An exposed protein strand poses a mixed chemical problem: a partner must satisfy its polar backbone while accommodating the hydrophobic and charged side chains that project from it. The site studied here, formed by strands and their connecting loops, belonged to CcmA from Anaerovibrio, annotated as an integral membrane protein involved in cell shape determination. All structures and binding outcomes described here were computed, and none came from an assay.

The target sequence was: MFDNFKKNVTKNDINTIIDKGTTIKGDINGEENMRVDGTIEGNINLGGSVYIGESGCVIGNITAKDLTIFGVVRGNVNISNRLSICARGQLEGDMITSSLNVETGGQFNGYSKMTVSLA

The starting design, a 94-residue minibinder, was: SESRDLRIVAPDEAERHRLLNPLVQVASRSPGVEIEFEPSLEADGRPALNVRIKLVRPSEDEDDEDDLRRLERRQDAIAEIARSMGAEVERDRR

Modelled complex:
């Protein structure tokens, strides 16, 4: 039951969706969960989970609790809990996370740092 | 829920960081599995990296022994890379 928990939870708890074909230039700040199927040129700072769909593209930095990448992220990510790079996901930039999951085909290029989570 | 675990002990945090990228490349190229990484510490303070290799196969058509061999091959590959970089490897003894 690898990843099923986080995928199921985020599907049911998404509060904001940036749809395919939408481009946002600017920063997004908040406390809740977000799915990106369009393009964001700017930084994402959320207290919850971020999901980059297969058509999603983020150019900028992401700070979040959890990050799941099916699409493309170009920038640095600082994830306090779990980072998942899915089968077609691409992360170009540095990452900091407490847990990293990589599916076959998932690609990462950059410096990586893992932090021990304080229980 | 079929998985295999490794624990990789590095001499310091710099070496643990250097280990991660090659191991992520193994994960990227490993069909039919997902690989999880979590940092930890040994009792003596040395940094460690916990690695869990999980099957992603949804079908019951494949032989259980073939699945086990696939997990063991990935475990062996990761252990070999880690040892070649000067790390100690503790393996799941199942």
């Amino acid at each position: 039951m690898f990843d099923n928990f986080k995928k199921n939870v985020t599907k049911n708890d998404i509060n904001t969706i940036i749809d395919k074909g939408t481009t946002i230039k600017g920063d997004i700040n908040g406390e809740e969960n977000m799915r990106v199927d369009g393009t964001i040129e700017g930084n994402i700072n959320l207290g919850g989970s971020v999901y980059i769909g297969e058509s999603g593209c983020v150019i900028g930095n992401i700070t979040a609790k959890d990050l799941t990448i099916f699409g493309v992220v170009r920038g640095n990510v600082n994830i306090s809990n779990r980072l998942s790079i899915c089968a077609r996901g691409q992360l170009e930039g540095d990452m900091i996370t407490s847990s990293l999951n990589v599916e076959t085909g998932g690609q990462f290029n950059g410096y990586s740092k893992m932090t021990v989570s304080l229980a | 829920s079929e998985s295999r675990d490794l624990r990789i002990v590095a001499p310091d945090e710099a070496e643990r960081h250097r280990l991660l990228n090659p191991l992520v490349q193994v994960a990227s190229r490993s069909p039919g599995v997902e690989i999880e990484f979590e940092p930890s510490l040994e009792a003596d303070g040395r940094p460690a990296l916990n690695v869990r290799i999980k099957l992603v196969r949804p079908s019951e058509d494949e032989d259980d022994e073939d699945d086990l061999r696939r997990l063991e091959r990935r475990q062996d590959a990761i252990a070999e890379i880690a040892r070649s970089m000067g790390a100690e490897v503790e393996r799941d003894r199942r």

The binder met the target through its first helix and second strand. Each mutant was built on the running best, initially the starting design, and compared with it.

The substitution p.Phe37Ala removed a ring from the binder's second strand, where Phe37 had paired with the backbone of target Leu100 and rested against Leu100 and Met114. Predicted affinity diminished versus the running best. The mutant could not be placed reliably on the target, plausibly because it had lost a hydrophobic anchor.

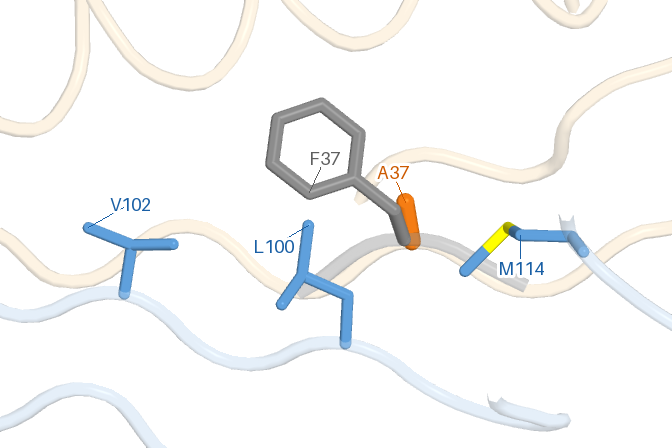
The p.Phe37Ala site, with the old side chain in gray, the new one in orange, and target Leu100, Val102 and Met114 in blue. Throughout, dashed lines are the polar contacts of just the one model drawn; a bond that most other predictions lack is treated as absent in the text.

On the same strand, p.Glu34Tyr replaced an acid that lay against the like-charged target Glu103. This mutant behaved as a compromised binder in the prediction. Tyrosine still touched Glu103, but helix contacts shifted, and binder Gln25 lost its hydrogen bond to the backbone of target Phe108. Accommodating the ring may have cost more than removing the charge gained.

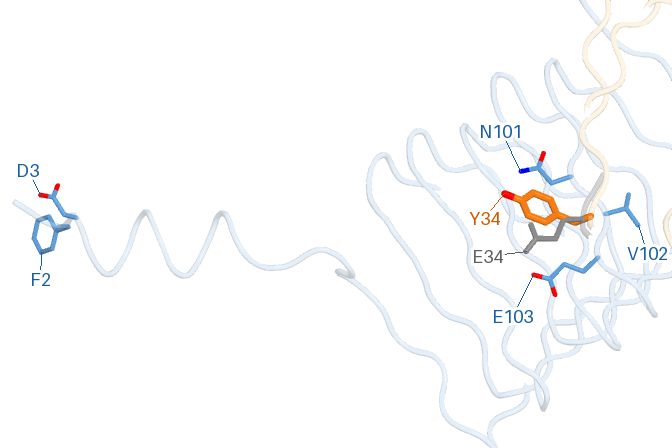
The p.Glu34Tyr site beside target Asn101, Val102 and Glu103.

The next mutant combined p.Asn21Leu and p.Ser40Ala. Asn21, on the helix, had hydrogen-bonded to target Ser112 and the Gly110 backbone, while Ser40, on the strand, had only grazed target Val116. With both in place, predicted binding fell sharply. No credible complex emerged. Leucine's inability to make the amide's hydrogen bonds was a likely cause, although neither substitution was tested alone.

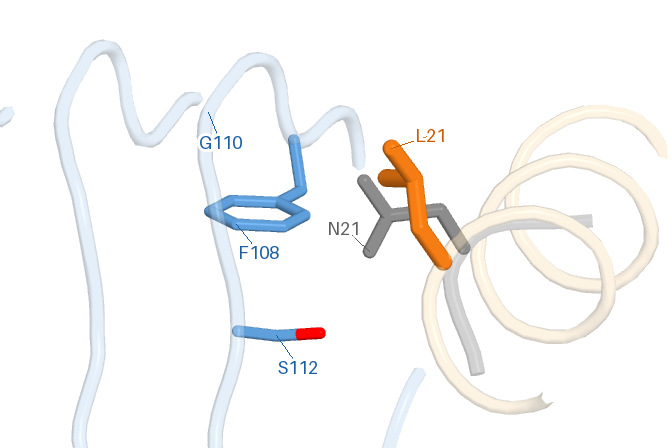
The p.Asn21Leu site with target Phe108, Gly110 and Ser112.

Within the helix, p.Arg16Gly and p.Val24Thr replaced an arginine that brushed target Met114 and Val116 and a valine that contacted target Phe108. In this mutant, the modelled interaction was weakened. Its binding geometry was uncertain. Glycine may have loosened the helix, or threonine's hydroxyl may have suited the hydrophobic surface poorly.

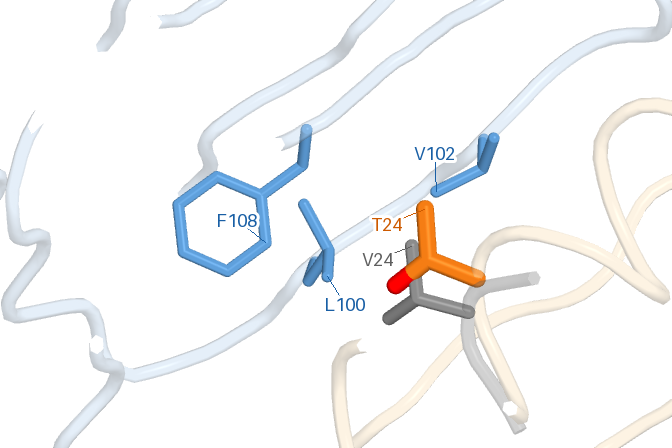
The p.Val24Thr site with target Leu100, Val102 and Phe108.

On the binder's third strand, p.Lys54Ser changed a residue with no persistent target contact. It had essentially no effect on predicted binding and was not kept. Serine likewise stayed out of the interface, which probably explained the indifference.

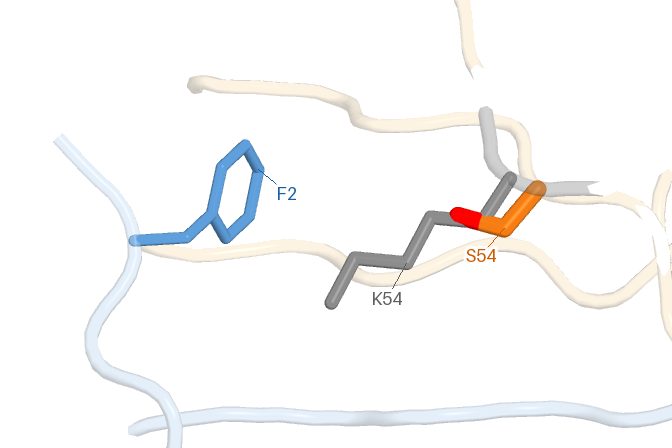
The p.Lys54Ser site, shown with target Phe2.

The substitution p.Glu36Arg reversed the charge of a second-strand residue that had formed a salt bridge with target Arg82 and touched Asn101. Computed affinity dropped below that of the running best. No dependable arrangement was found, consistent with an attraction having become a repulsion between two arginines.

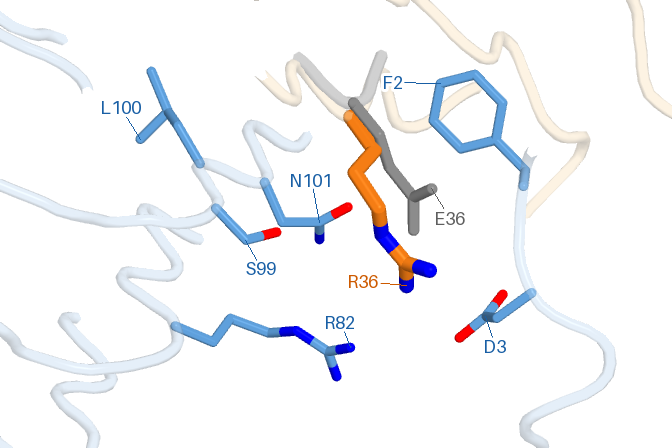
The p.Glu36Arg site with target Arg82, Ser99 and Asn101.

Another mutant replaced the same salt-bridging residue through p.Glu36Met, together with p.Ala27Ser at a helix position touching target Val102. It was predicted to be a poorer binder. Ser27 kept that contact and Met36 met target Phe2, Phe5 and Asn101, but the salt bridge disappeared, as did a backbone hydrogen bond between binder Ser28 and target Gly105. Hydrophobic contact seemed a poor exchange for the charge pair, though Ser27 could have contributed.

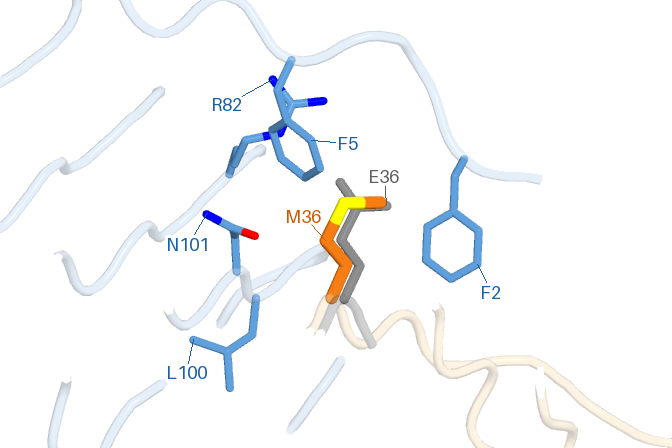
The p.Glu36Met site with target Phe2, Phe5, Arg82 and Asn101.

The substitution p.Phe37Met put a flexible chain in place of the ring that lay against target Leu100 and Met114. With it in place, predicted binding fell. Methionine preserved both the backbone pairing and the packing with Leu100 but lost Met114, suggesting that shape mattered as well as hydrophobicity.

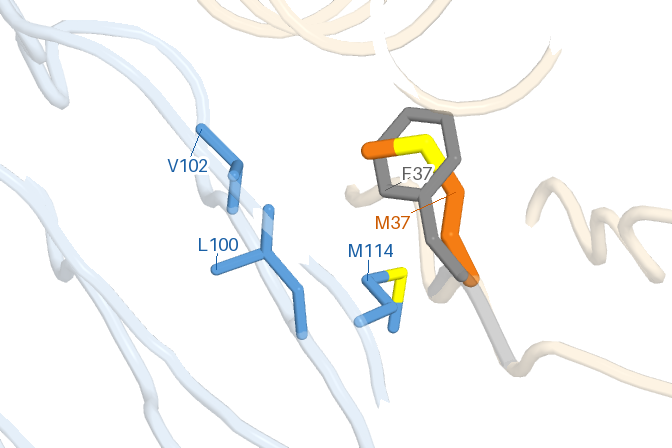
The p.Phe37Met site with target Leu100, Val102 and Met114.

The pair p.Asn21Met and p.Ser28Ala altered two polar helix residues. Asn21 had bonded to target Gly110 and Ser112, while Ser28 had bonded to target Thr104 and Gly105 through its backbone and to the Gly106 backbone through its hydroxyl. In this mutant, the computed interaction was greatly weakened. The binder found no well-defined position, possibly because neither new side chain could replace the lost hydrogen bonds.

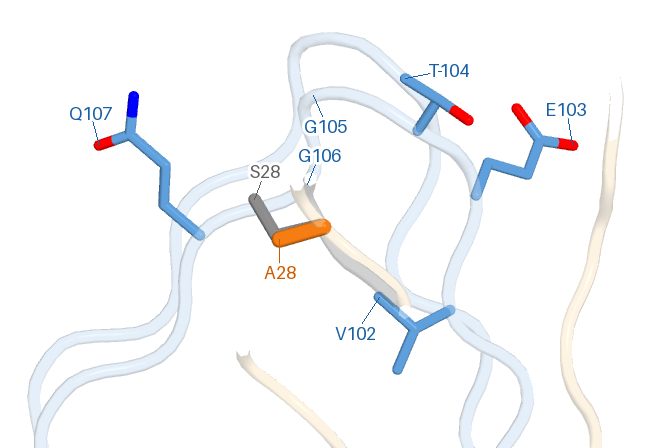
The p.Ser28Ala site with target residues Val102 through Gln107.

Next, p.Ser28Ala was paired with p.Ser40Ala, removing the hydroxyl bonded to target Gly106 and that of the serine near target Val116. Together they weakened predicted binding. Ala28 retained only the backbone bond to target Gly105, and Ala40 made no lasting contact. A looser hold on the target loop was the likelier cause, although it was not isolated.

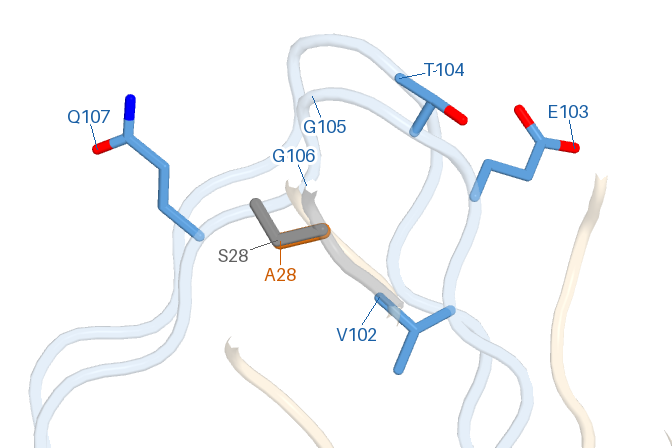
The p.Ser28Ala site beside target Thr104, Gly105 and Gly106.

The substitution p.Phe37Tyr added a hydroxyl to the ring contacting target Leu100 and Met114. Predicted affinity diminished relative to the running best. No reliable complex was obtained, perhaps because the hydroxyl was crowded or lacked a partner among these nonpolar side chains.

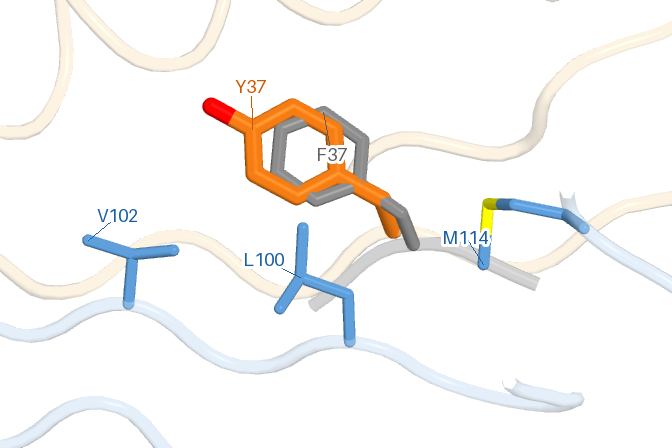
The p.Phe37Tyr site with target Leu100, Val102 and Met114.

The substitution p.Glu34Gln exchanged the acid beside target Glu103 for an amide. This mutant behaved as an improved binder in the calculations and became the running best. Gln34 still lay against Glu103, while binder Leu20 and Val24 gained contacts with target Leu100 and Val102, respectively. Glutamine presumably relieved the repulsion without introducing tyrosine's bulk.

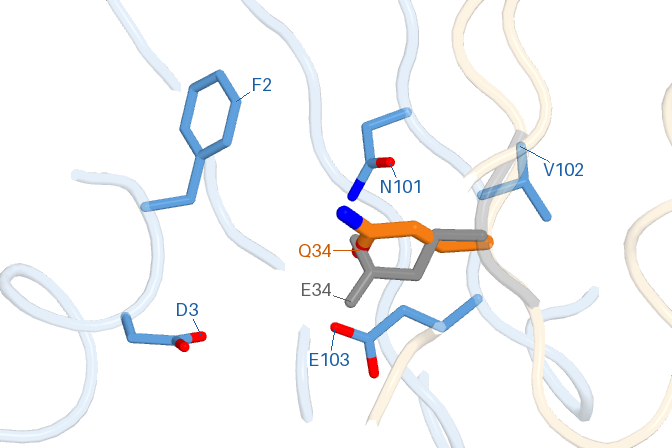
The p.Glu34Gln site with target Asn101, Val102 and Glu103.

On that background, p.Glu38Val changed a strand residue touching target Ser99, and p.Val56Leu a loop residue without stable target contact. With both in place, predicted binding rose, and both were carried forward. Val38 only skimmed target Ser98 and Ser99, whereas Leu56 reached target Glu103. Binder Gln34 gained a hydrogen bond to target Asn101, which binder Glu36 no longer touched, and binder Pro39 met target Ser98. Leucine's longer reach or the adjustment along the strand could have been responsible.

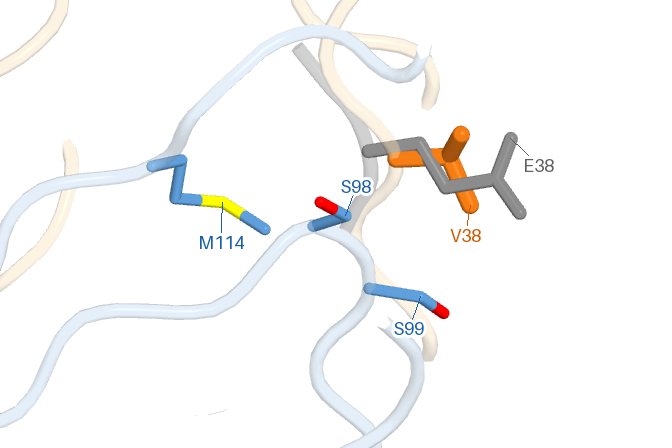
The p.Glu38Val site with target Ser98, Ser99 and Met114.

In the helix, p.His17Gln replaced a residue resting on target Lys113. The modelled interaction was preserved at about the same strength, and the substitution was not adopted. Glutamine kept that contact and added a hydrogen bond to the backbone of target Met114, while binder Pro39 lost target Ser98. The new bond apparently brought little net benefit.

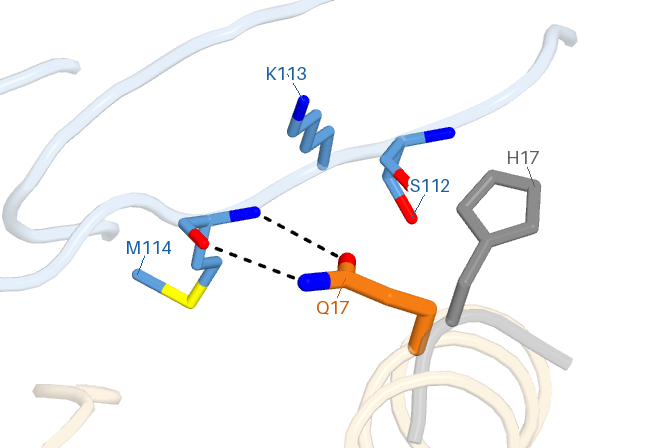
The p.His17Gln site with target Ser112, Lys113 and Met114.

The substitution p.Val33Trp enlarged a second-strand residue whose backbone paired with target Thr104. It severely weakened predicted binding. Tryptophan kept the pairing and added contacts with Thr104, but binder Ala27 lost target Val102, and binder Ser28 lost its bonds to target Thr104 and Gly106. The bulky indole probably displaced the neighbouring part of the helix.

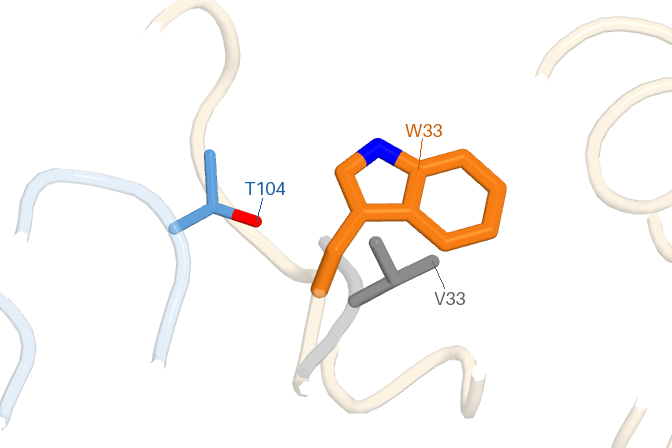
The p.Val33Trp site with target Thr104.

The substitution p.His17Asp placed an acid where histidine had touched target Lys113. Predicted affinity improved over the running best, which this mutant replaced. Asp17 kept the contact, and both it and binder Arg16 hydrogen-bonded to the target Met114 backbone, although binder Val24 and Pro39 lost target Phe108 and Ser98, respectively. Because glutamine had also bonded to Met114 without benefit, the gain may have reflected the Arg16 bond or negative charge near Lys113, though no salt bridge was seen.

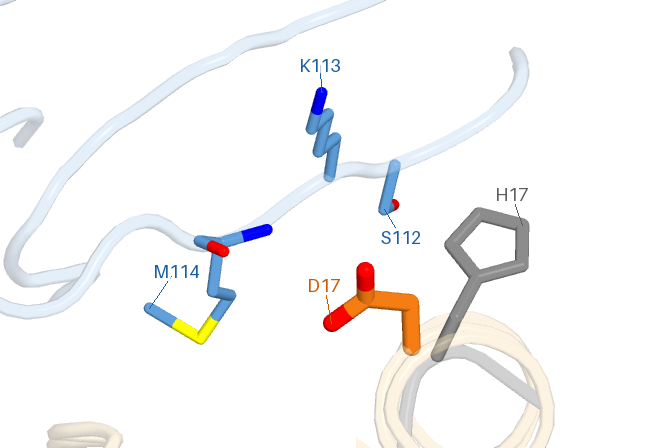
The p.His17Asp site with target Ser112, Lys113 and Met114.

The substitution p.Ser28Tyr replaced the small helix residue bonded to target Thr104, Gly105 and Gly106. The mutant was modelled as a compromised binder. Tyrosine lay against target Gly105 and Gln107 but made none of those hydrogen bonds. As with alanine, the result suggested that this loop suited a hydroxyl held close to the binder's backbone.

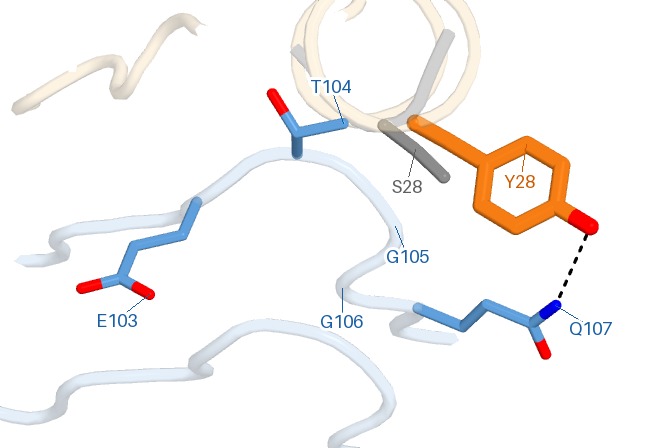
The p.Ser28Tyr site with target residues Glu103 through Gln107.

The pair p.Val24Phe and p.Phe37Leu altered the helix valine that now touched target Val102 and the strand ring against target Leu100 and Met114. With both in place, computed binding fell. Phe24 spread across target Ile85, Val102, Gly106, Gln107 and Phe108, while Leu37 kept Leu100 but lost Met114. That loss echoed the methionine mutant and may have outweighed the added packing, although the effect of Phe24 alone remained unknown.

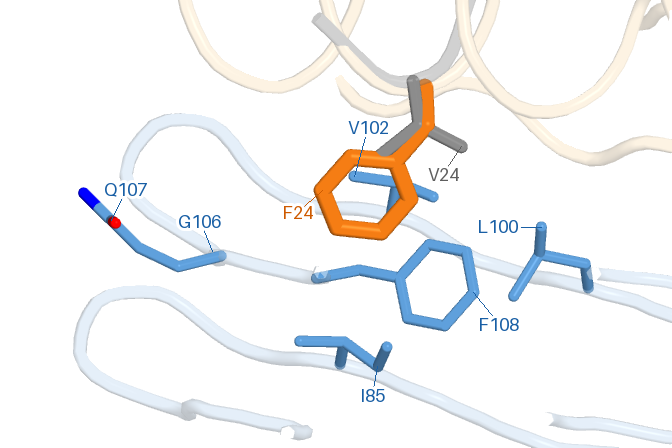
The p.Val24Phe site with target Ile85, Val102, Gly106, Gln107 and Phe108.

The best design overall carried p.His17Asp, p.Glu34Gln, p.Glu38Val and p.Val56Leu. It was predicted to bind far better than the starting design, and its interface was modelled with confidence.

Its sequence was: SESRDLRIVAPDEAERDRLLNPLVQVASRSPGVQIEFVPSLEADGRPALNVRIKLLRPSEDEDDEDDLRRLERRQDAIAEIARSMGAEVERDRR

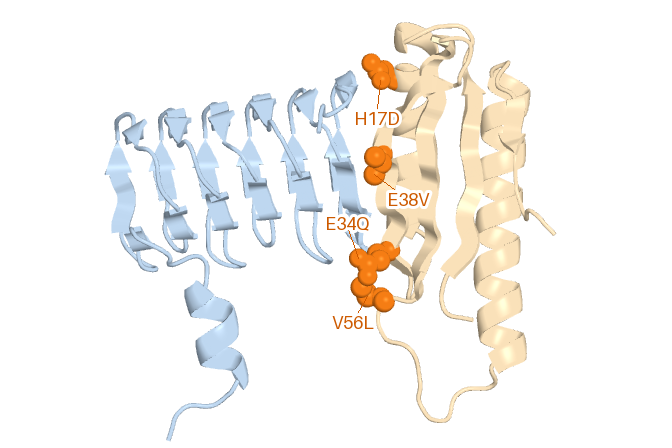
The whole final complex, with the target in pale blue, the binder in pale orange, and side chains that differ from the start as orange spheres.

Taken together, the predictions favored a binder strand whose backbone at positions 33, 35 and 37 paired with target Thr104, Val102 and Leu100. Along it, they preferred phenylalanine at 37 to span target Leu100 and Met114, an acid at 36 opposite target Arg82, and a neutral amide at 34 beside target Glu103. Binder Val38 and Leu56 were supported only as a pair. On the helix, they favored aspartate at 17 near target Lys113, nonpolar residues at 20, 24 and 27, and compact hydrogen-bonding side chains at Asn21 and Ser28, although Leu20 was never varied and positions 21, 24 and 27 changed only in double mutants. They disfavored large aromatic residues at binder positions 28, 33 and 34, positive charge at 36, every tested replacement of Phe37, and designs that gave up the hydrogen bonds of Asn21 or Ser28, or the salt bridge of Glu36, for nonpolar side chains.